Side-chain swaps in a minibinder against ENY2

The target is the transcription and mRNA export factor ENY2 from Platyhelminthes.

Target sequence: MTAQREEVRRRLNDLLTRTGERDKIRAKVEESLKKSNWEEKMKVCCREYIKEKGVDNVSIDDIIMGVTTAARNAVSKEIKAETLQRLTLFMEKHNIDVE

Starting binder sequence: MSKKKIKLQKLAAEVLFGDDDGDDGDPFKAYEKYRKKAAKYLKKAKKNGGDDELYDALEMAIFKAIFYKVFLDFFFDDDD

Folding the sequences together gives this model.
């Protein structure tokens, strides 16, 4: 299973690269994040969390947990579904199956 | 929830959102990499008070870590 999974991953990786489909899928996700100002929102949330708690009073895990809810809510469920659907259709087109 | 669908979701995260020139392309390893970088920057800021350059580096490392964490959780949320 591990060796077969690695072979499937490598085949899929090569096909996504050669066809440009990975770049197209990534660009669509990045476009969605840019439209929602996701990067800017995350930076503001991070700065506000550190400022509010004080740098001496936080761990990195605290900051990540405190910001992750906002980060997750800012990502469209539609882009997740579209991404998985495009990959699934691509794999079917190229006769790639995951066991 | 089927095992085949879960395997596809894991594979998708690895091939689409891996930010690694290294061997694995594993987004969990990418998350750990940036979390460790952020932890080092935070430790330095606690000792020395930090400047704008250090806080910018800290925020960038945190941003990268959260990016991979969100996409890990997003693709694997269906476990519950």
């Amino acid at each position: 299973m591990t060796a077969q999974r690695e072979e499937v991953r490598r085949r899929l990786n090569d096909l996504l690269t050669r066809t440009g489909e990975r770049d197209k899928i990534r660009a669509k996700v990045e476009e969605s994040l840019k439209k929602s100002n996701w990067e800017e929102k995350m930076k503001v949330c991070c700065r506000e969390y550190i400022k509010e708690k004080g740098v001496d009073n936080v761990s990195i895990d605290d900051i990540i947990m405190g910001v992750t809810t906002a980060a997750r809510n800012a990502v469209s469920k539609e882009i997740k579904a579209e991404t998985l659907q495009r990959l699934t259709l691509f794999m079917e087109k190229h006769n790639i199956d995951v066991e | 929830m089927s095992k085949k669908k879960i395997k596809l979701q894991k594979l998708a995260a690895e091939v689409l959102f891996g930010d690694d020139d290294g061997d694995d392309g594993d987004p969990f390893k990418a998350y750990e990499k940036y979390r460790k970088k952020a932890a080092k920057y935070l430790k330095k800021a606690k000792k020395n008070g930090g400047d704008d350059e250090l806080y910018d580096a800290l925020e960038m490392a945190i941003f990268k870590a959260i990016f991979y964490k969100v996409f890990l959780d997003f693709f694997f949320d269906d476990d519950d």

Every structure and every change in binding described here is a computed prediction, and none has been measured.

1. The first design makes the swaps L58K/E59R/F63L in the starting binder. L58 grazes the target, E59 forms a salt bridge with target R47, and F63 lies against target W38, E39 and M42. Predicted binding is about the same, so the starting binder remains the parent, the best design so far. R59 sits near the like-charged target R47, and L63 reaches target K43 but leaves W38. These changes may be minor or may offset each other.

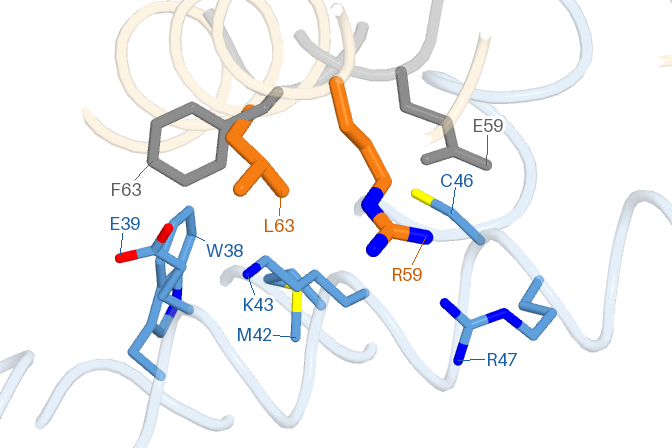
F63L and E59R beside target W38, K43 and R47, with old side chains gray, new ones orange and target residues blue. Only one of the repeated predictions is pictured each time, with dashes for its possible hydrogen bonds; some don't hold up in repeat predictions, and the text doesn't count them.

2. Next comes F17W/E59L/D73T. F17 touches target V29 and T83, while E59 and D73 pair with target R47 and R72. Predicted binding is stronger, and this design becomes the parent. W17 keeps target V29, L59 rests against target C46 and R47, and T73 hydrogen-bonds to target R72. Neither salt bridge seems essential, and leucine may suit the nonpolar stretch of the arginine side chain, though no swap is isolated.

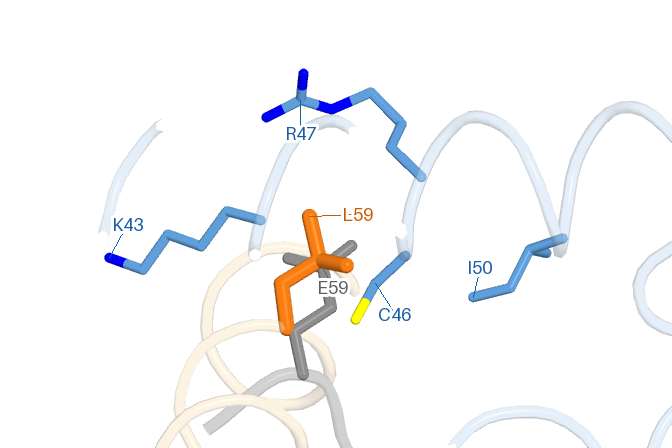
E59L with target K43, C46, R47 and I50.

3. K46R replaces a lysine that touches target V55 and D56 and hydrogen-bonds to the backbone of V58. Predicted binding is essentially unchanged, and the parent stays. Arginine adds a hydrogen bond to the backbone of target V55, but lysine apparently serves this loop equally well.

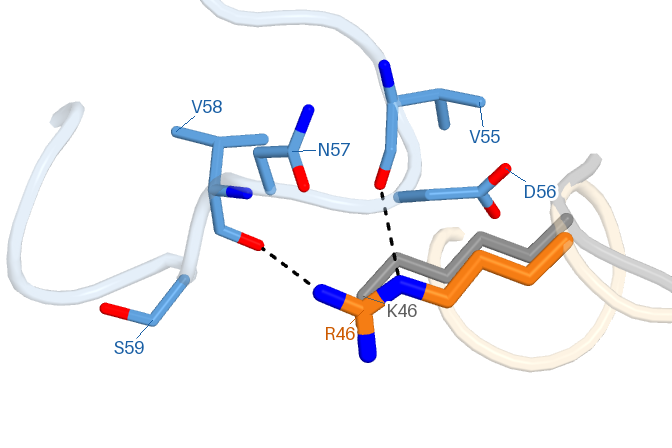
K46R beside the target loop from V55 to S59.

4. K10E reverses the charge of a residue that only brushes target R5. The design is a comparable predicted binder and is set aside. E10 also stays at the margin of that arginine, probably too loosely placed for its charge to matter.

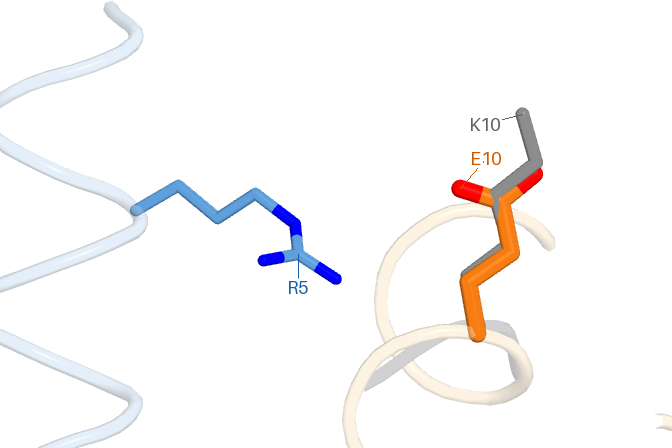
K10E near target R5.

5. In L11F/A45F/F67H, the original L11 contacts target R9 and L12, A45 skims target V55, and F67 meets target W38. Predicted binding holds level, so the parent is kept. F11 additionally reaches target V98, F45 settles against target V55, and H67 retains target W38. The added packing may be offset by losses elsewhere, including the salt bridges from binder K4 and E14 to target D97 and R5.

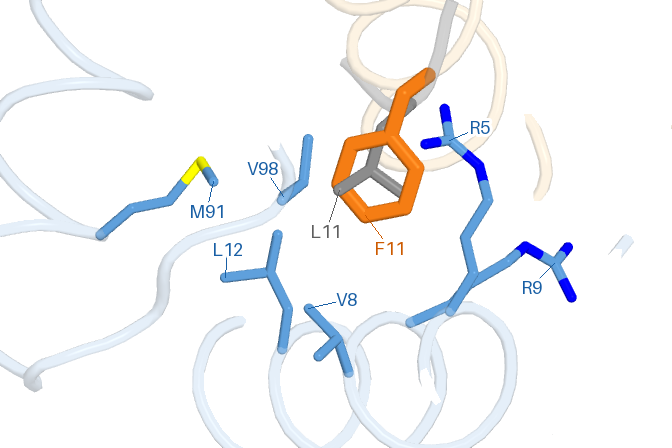
L11F among target R9, L12 and V98.

6. R35Y/F67D/F74L/F75H alters an arginine paired with target D61 and three phenylalanines: F67 on target W38, F74 on target V75 and K80, and F75 on target K80, T83 and L84. This is a far poorer predicted binder, and it is dropped. Y35 hydrogen-bonds to target D61, but D67 scarcely reaches target W38, L74 keeps only target K80, and H75 has no lasting contact. Lost aromatic packing along the binder's third helix is a likely cause.

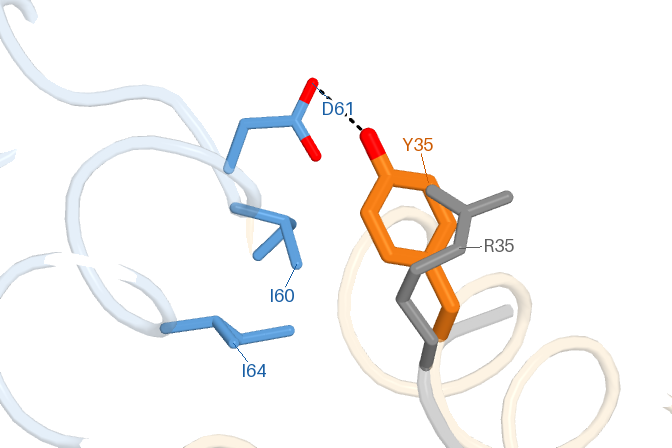
R35Y with target I60, D61 and I64.

7. The next swaps are R35K/D52E/I62L/F67K. In the parent, R35 pairs with target D61, D52 has no stable partner, I62 sits among target C46, I60 and I63, and F67 touches target W38. The set is predicted to strengthen binding and is carried forward. K35 keeps its salt bridge and adds target I64, E52 stays free, and L62 fills the same site. K67 still lies along target W38 and also pairs with E30. Lysine's combination of a nonpolar stem and a charged tip plausibly contributes.

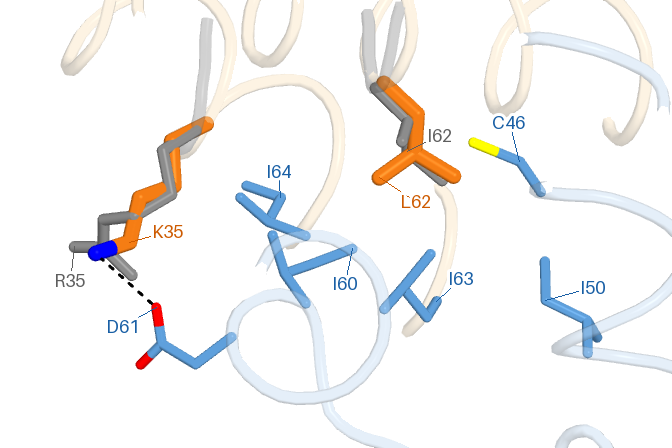
I62L and R35K with target C46, I60, D61, I63 and I64.

8. M60D/K69L/F71Y/D78V changes M60, which touches target K43; K69, on target I64 and T68; F71, on target L33; and D78, which hardly reaches the target. The result is a better predicted binder and the new parent. D60 pairs with target K43, although near the like-charged E39, and L69 makes only glancing contact. Y71 hydrogen-bonds to target E30, which loses its salt bridge to binder K67. V78 nestles against target K80, A81 and L84, and this extended nonpolar contact may explain part of the gain.

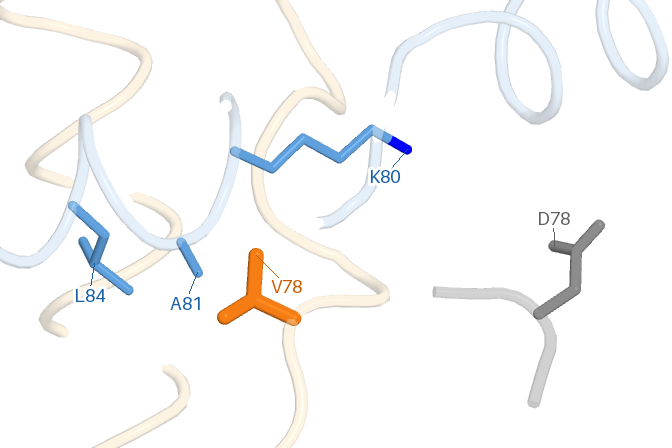
D78V beside target K80, A81 and L84, with the old binder laid onto the new pose.

9. K7F/K35D/F63L/F74W follows. K7 hydrogen-bonds to the backbone of target E99, K35 pairs with target D61, F63 covers target W38, E39, M42 and K43, and F74 touches target V29, V75 and K80. Predicted binding is weaker, and the parent stands. F7 finds target R5 and V98, and W74 adds target I79, but L63 loses target M42 and D35 faces the like-charged target D61. That repulsion is a reasonable suspect, since F63L is tolerated in design 1.

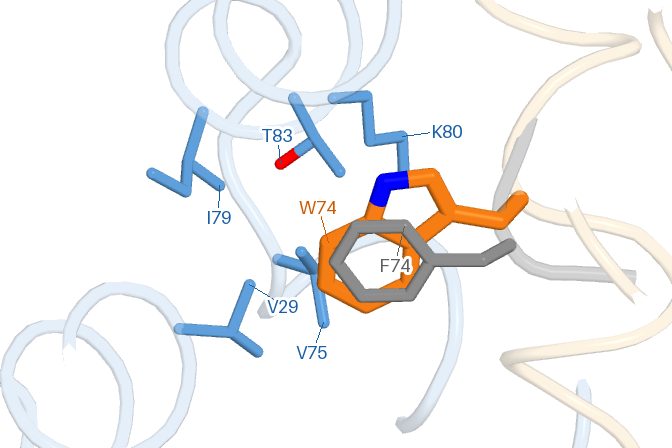
F74W among target V29, V75, I79 and K80.

10. L8K puts a charge in place of a leucine lying against target L84, M91 and V98. The swap is predicted to strengthen binding and joins the parent. K8 keeps target M91 and V98 and hydrogen-bonds to T88, while binder K4 gains a salt bridge with target D97. The lysine's stem probably preserves much of the packing as its amine reaches a polar partner.

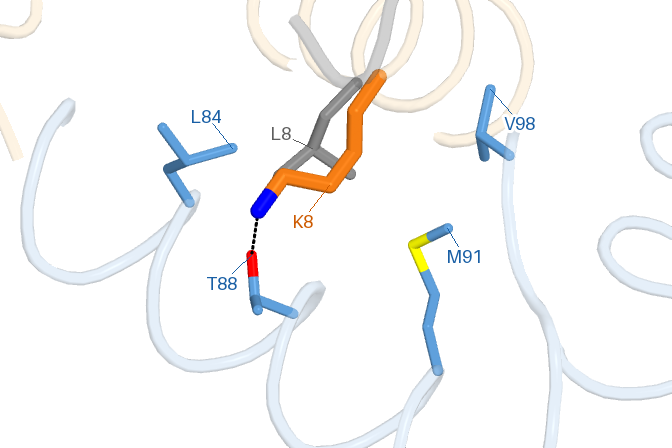
L8K with target L84, T88, M91 and V98.

11. K46R returns in this parent, where K46 still holds target V55, D56 and the V58 backbone. Predicted binding is about the same, and lysine is retained. Arginine again adds a hydrogen bond to the backbone of target V55, which may bring little where water competes for the same group.

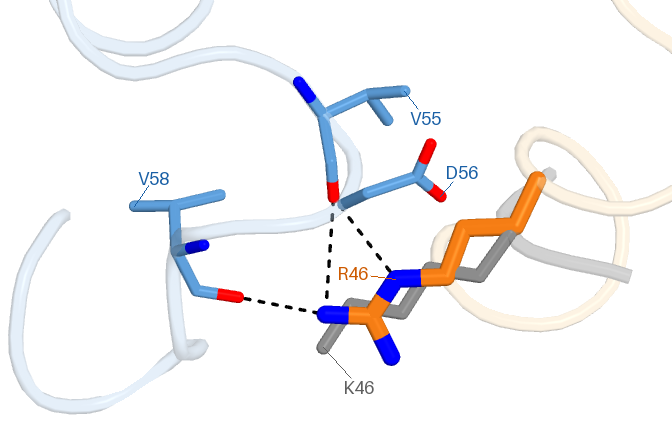
K46R with target V55, D56 and V58.

12. F63A shortens the side chain that spans target W38, E39, M42 and K43. The design is a poorer predicted binder and is not kept. Alanine scarcely reaches those residues, and backbone hydrogen bonds from binder W17 and G18 to the target also disappear. This single swap suggests that position 63 needs enough bulk to cover its patch.

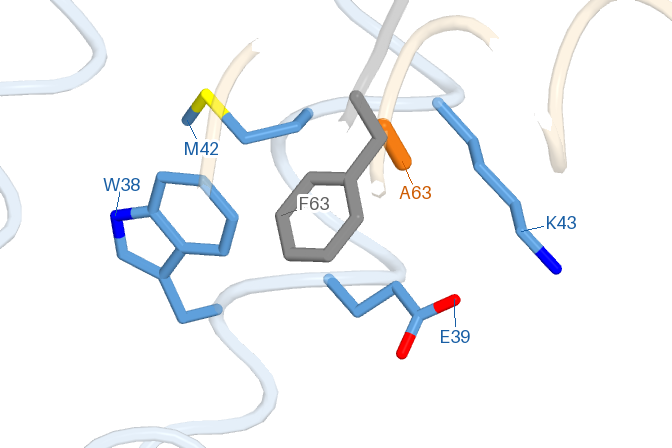
F63A facing target W38, E39, M42 and K43.

13. E14V/K67S/F75L replaces E14, paired with target R5; K67, on target W38; and F75, on target K80, T83, L84 and L87. Together they are predicted to weaken binding, leaving the parent in place. S67 still meets target W38, but V14 has no persistent contact and L75 keeps only target T83 and L84. The lost salt bridge, the reduced packing or both could be responsible.

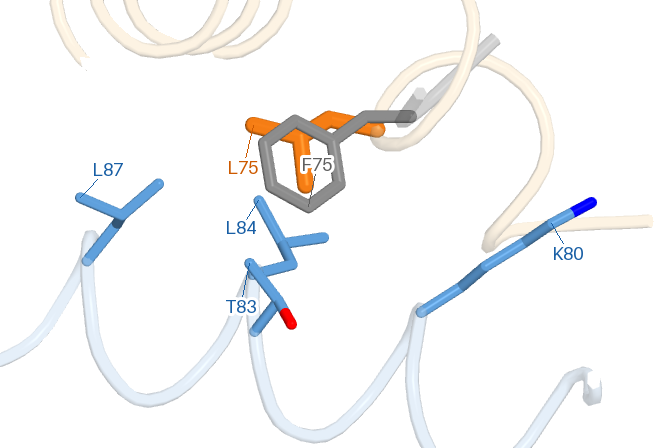
F75L with target K80, T83, L84 and L87.

14. G18D/F63W/K67F/F75Y alters a glycine whose backbone hydrogen-bonds to target R22 and R26, along with F63 and K67 around target W38, and F75 by target L84. Predicted binding is much weaker, and the design is discarded. F67 adds target L33, but D18 loses target R22, W63 loses target M42, and Y75 merely grazes target K80. The site for F75 may not accommodate a hydroxyl, and the binder loop may need glycine's flexibility, though the effects cannot be separated.

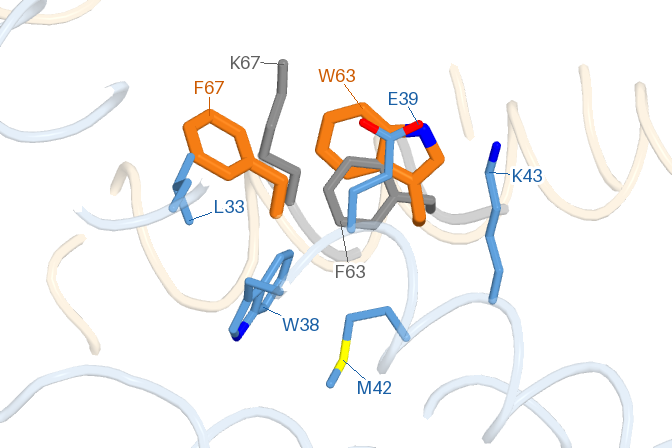
F63W and K67F with target L33, W38, E39, M42 and K43.

15. K5E/D23S/Y55M involves peripheral residues: K5 and D23 have no regular target partner, and Y55 just brushes target V55. Predicted binding is weaker, so the parent continues. E5 and S23 remain free, and M55 skims target R47. These contacts do not explain the result, although binder G18 and D19 lose their hold on target R22.

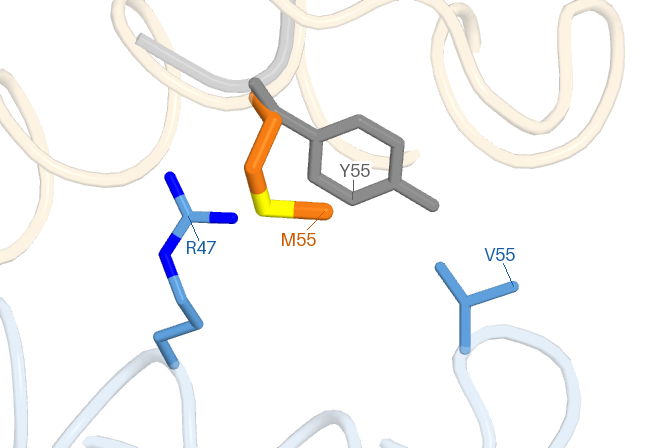
Y55M near target R47 and V55.

16. In Y31V/F63T/V70S/F75L, the original Y31 lightly touches target I64, V70 contacts target W38, A71 and R72, and F63 and F75 occupy their patches around target M42 and L84. The swaps are predicted to weaken binding greatly and are dropped. V31 loses contact, T63 keeps only target E39, and S70 and L75 make faint contacts. Shrinking several nonpolar side chains at once probably leaves the third helix poorly seated.

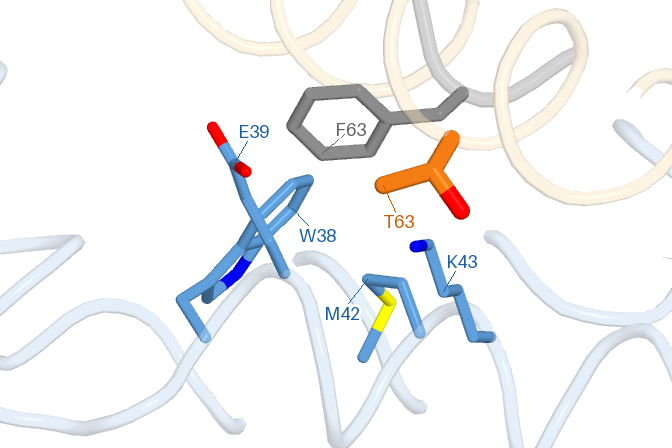
F63T facing target W38, E39, M42 and K43.

17. L42K/F63N/F74K/V78A changes L42, on target V58, S59 and I60; F63, on the patch around target M42; F74, on target V29, V75, K80 and T83; and V78, on target K80, A81 and L84. The design is a much poorer predicted binder, and the parent is retained. K42 and N63 hydrogen-bond to the target backbone, but N63 leaves target W38 and M42, K74 touches only target R72 and K80, and A78 nearly loses contact. The new hydrogen bonds apparently cannot repay the lost nonpolar packing.

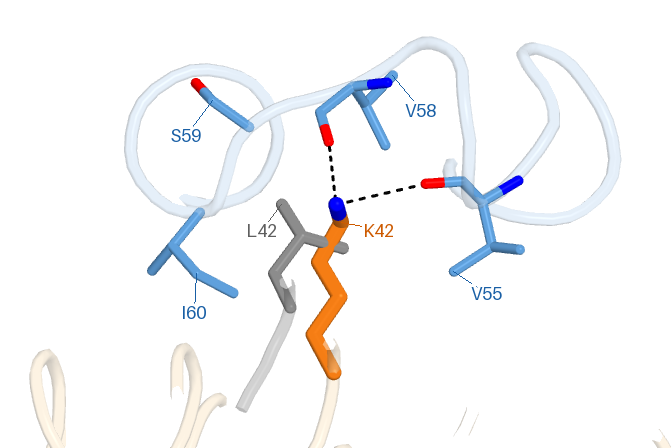
L42K with target V55, V58, S59 and I60.

The best design overall is design 10, a far better predicted binder than the start, with a confidently modelled interface. It carries L8K/F17W/R35K/D52E/E59L/M60D/I62L/F67K/K69L/F71Y/D73T/D78V.

Final binder sequence: MSKKKIKKQKLAAEVLWGDDDGDDGDPFKAYEKYKKKAAKYLKKAKKNGGDEELYDALLDALFKAIKYLVYLTFFFDVDD

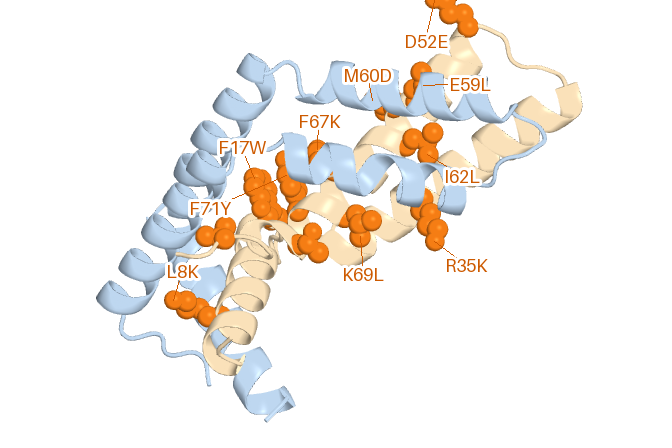
The final complex, with the target pale blue, the binder pale orange and side chains that differ from the start as orange spheres.

The predictions favor a nonpolar face on the binder's third helix and tail. L59, L62 and I66 cover target C46, I60, I63 and I64; F63 and V70 flank target W38; and F74, F75 and V78 gather around target K80 and L84. Bulk at binder position 63 has the most direct support, while the preference for phenylalanine at 74 and 75 rests on combined swaps. On the binder's first helix, V15, L16 and W17 supply further packing.

Around this core, the predictions favor lysines that can pack while offering a polar tip, as at binder position 8 near target T88 and probably at 35 near target D61. They also favor keeping the binder loop around G18 engaged with target R22 and R26. Arginine at binder position 46 and glutamate at 10 bring no predicted gain. The changes to avoid appear to be an acid facing target D61, small or polar residues at binder positions 63, 70 and 74, and the replacement of binder F75 with leucine, histidine or tyrosine.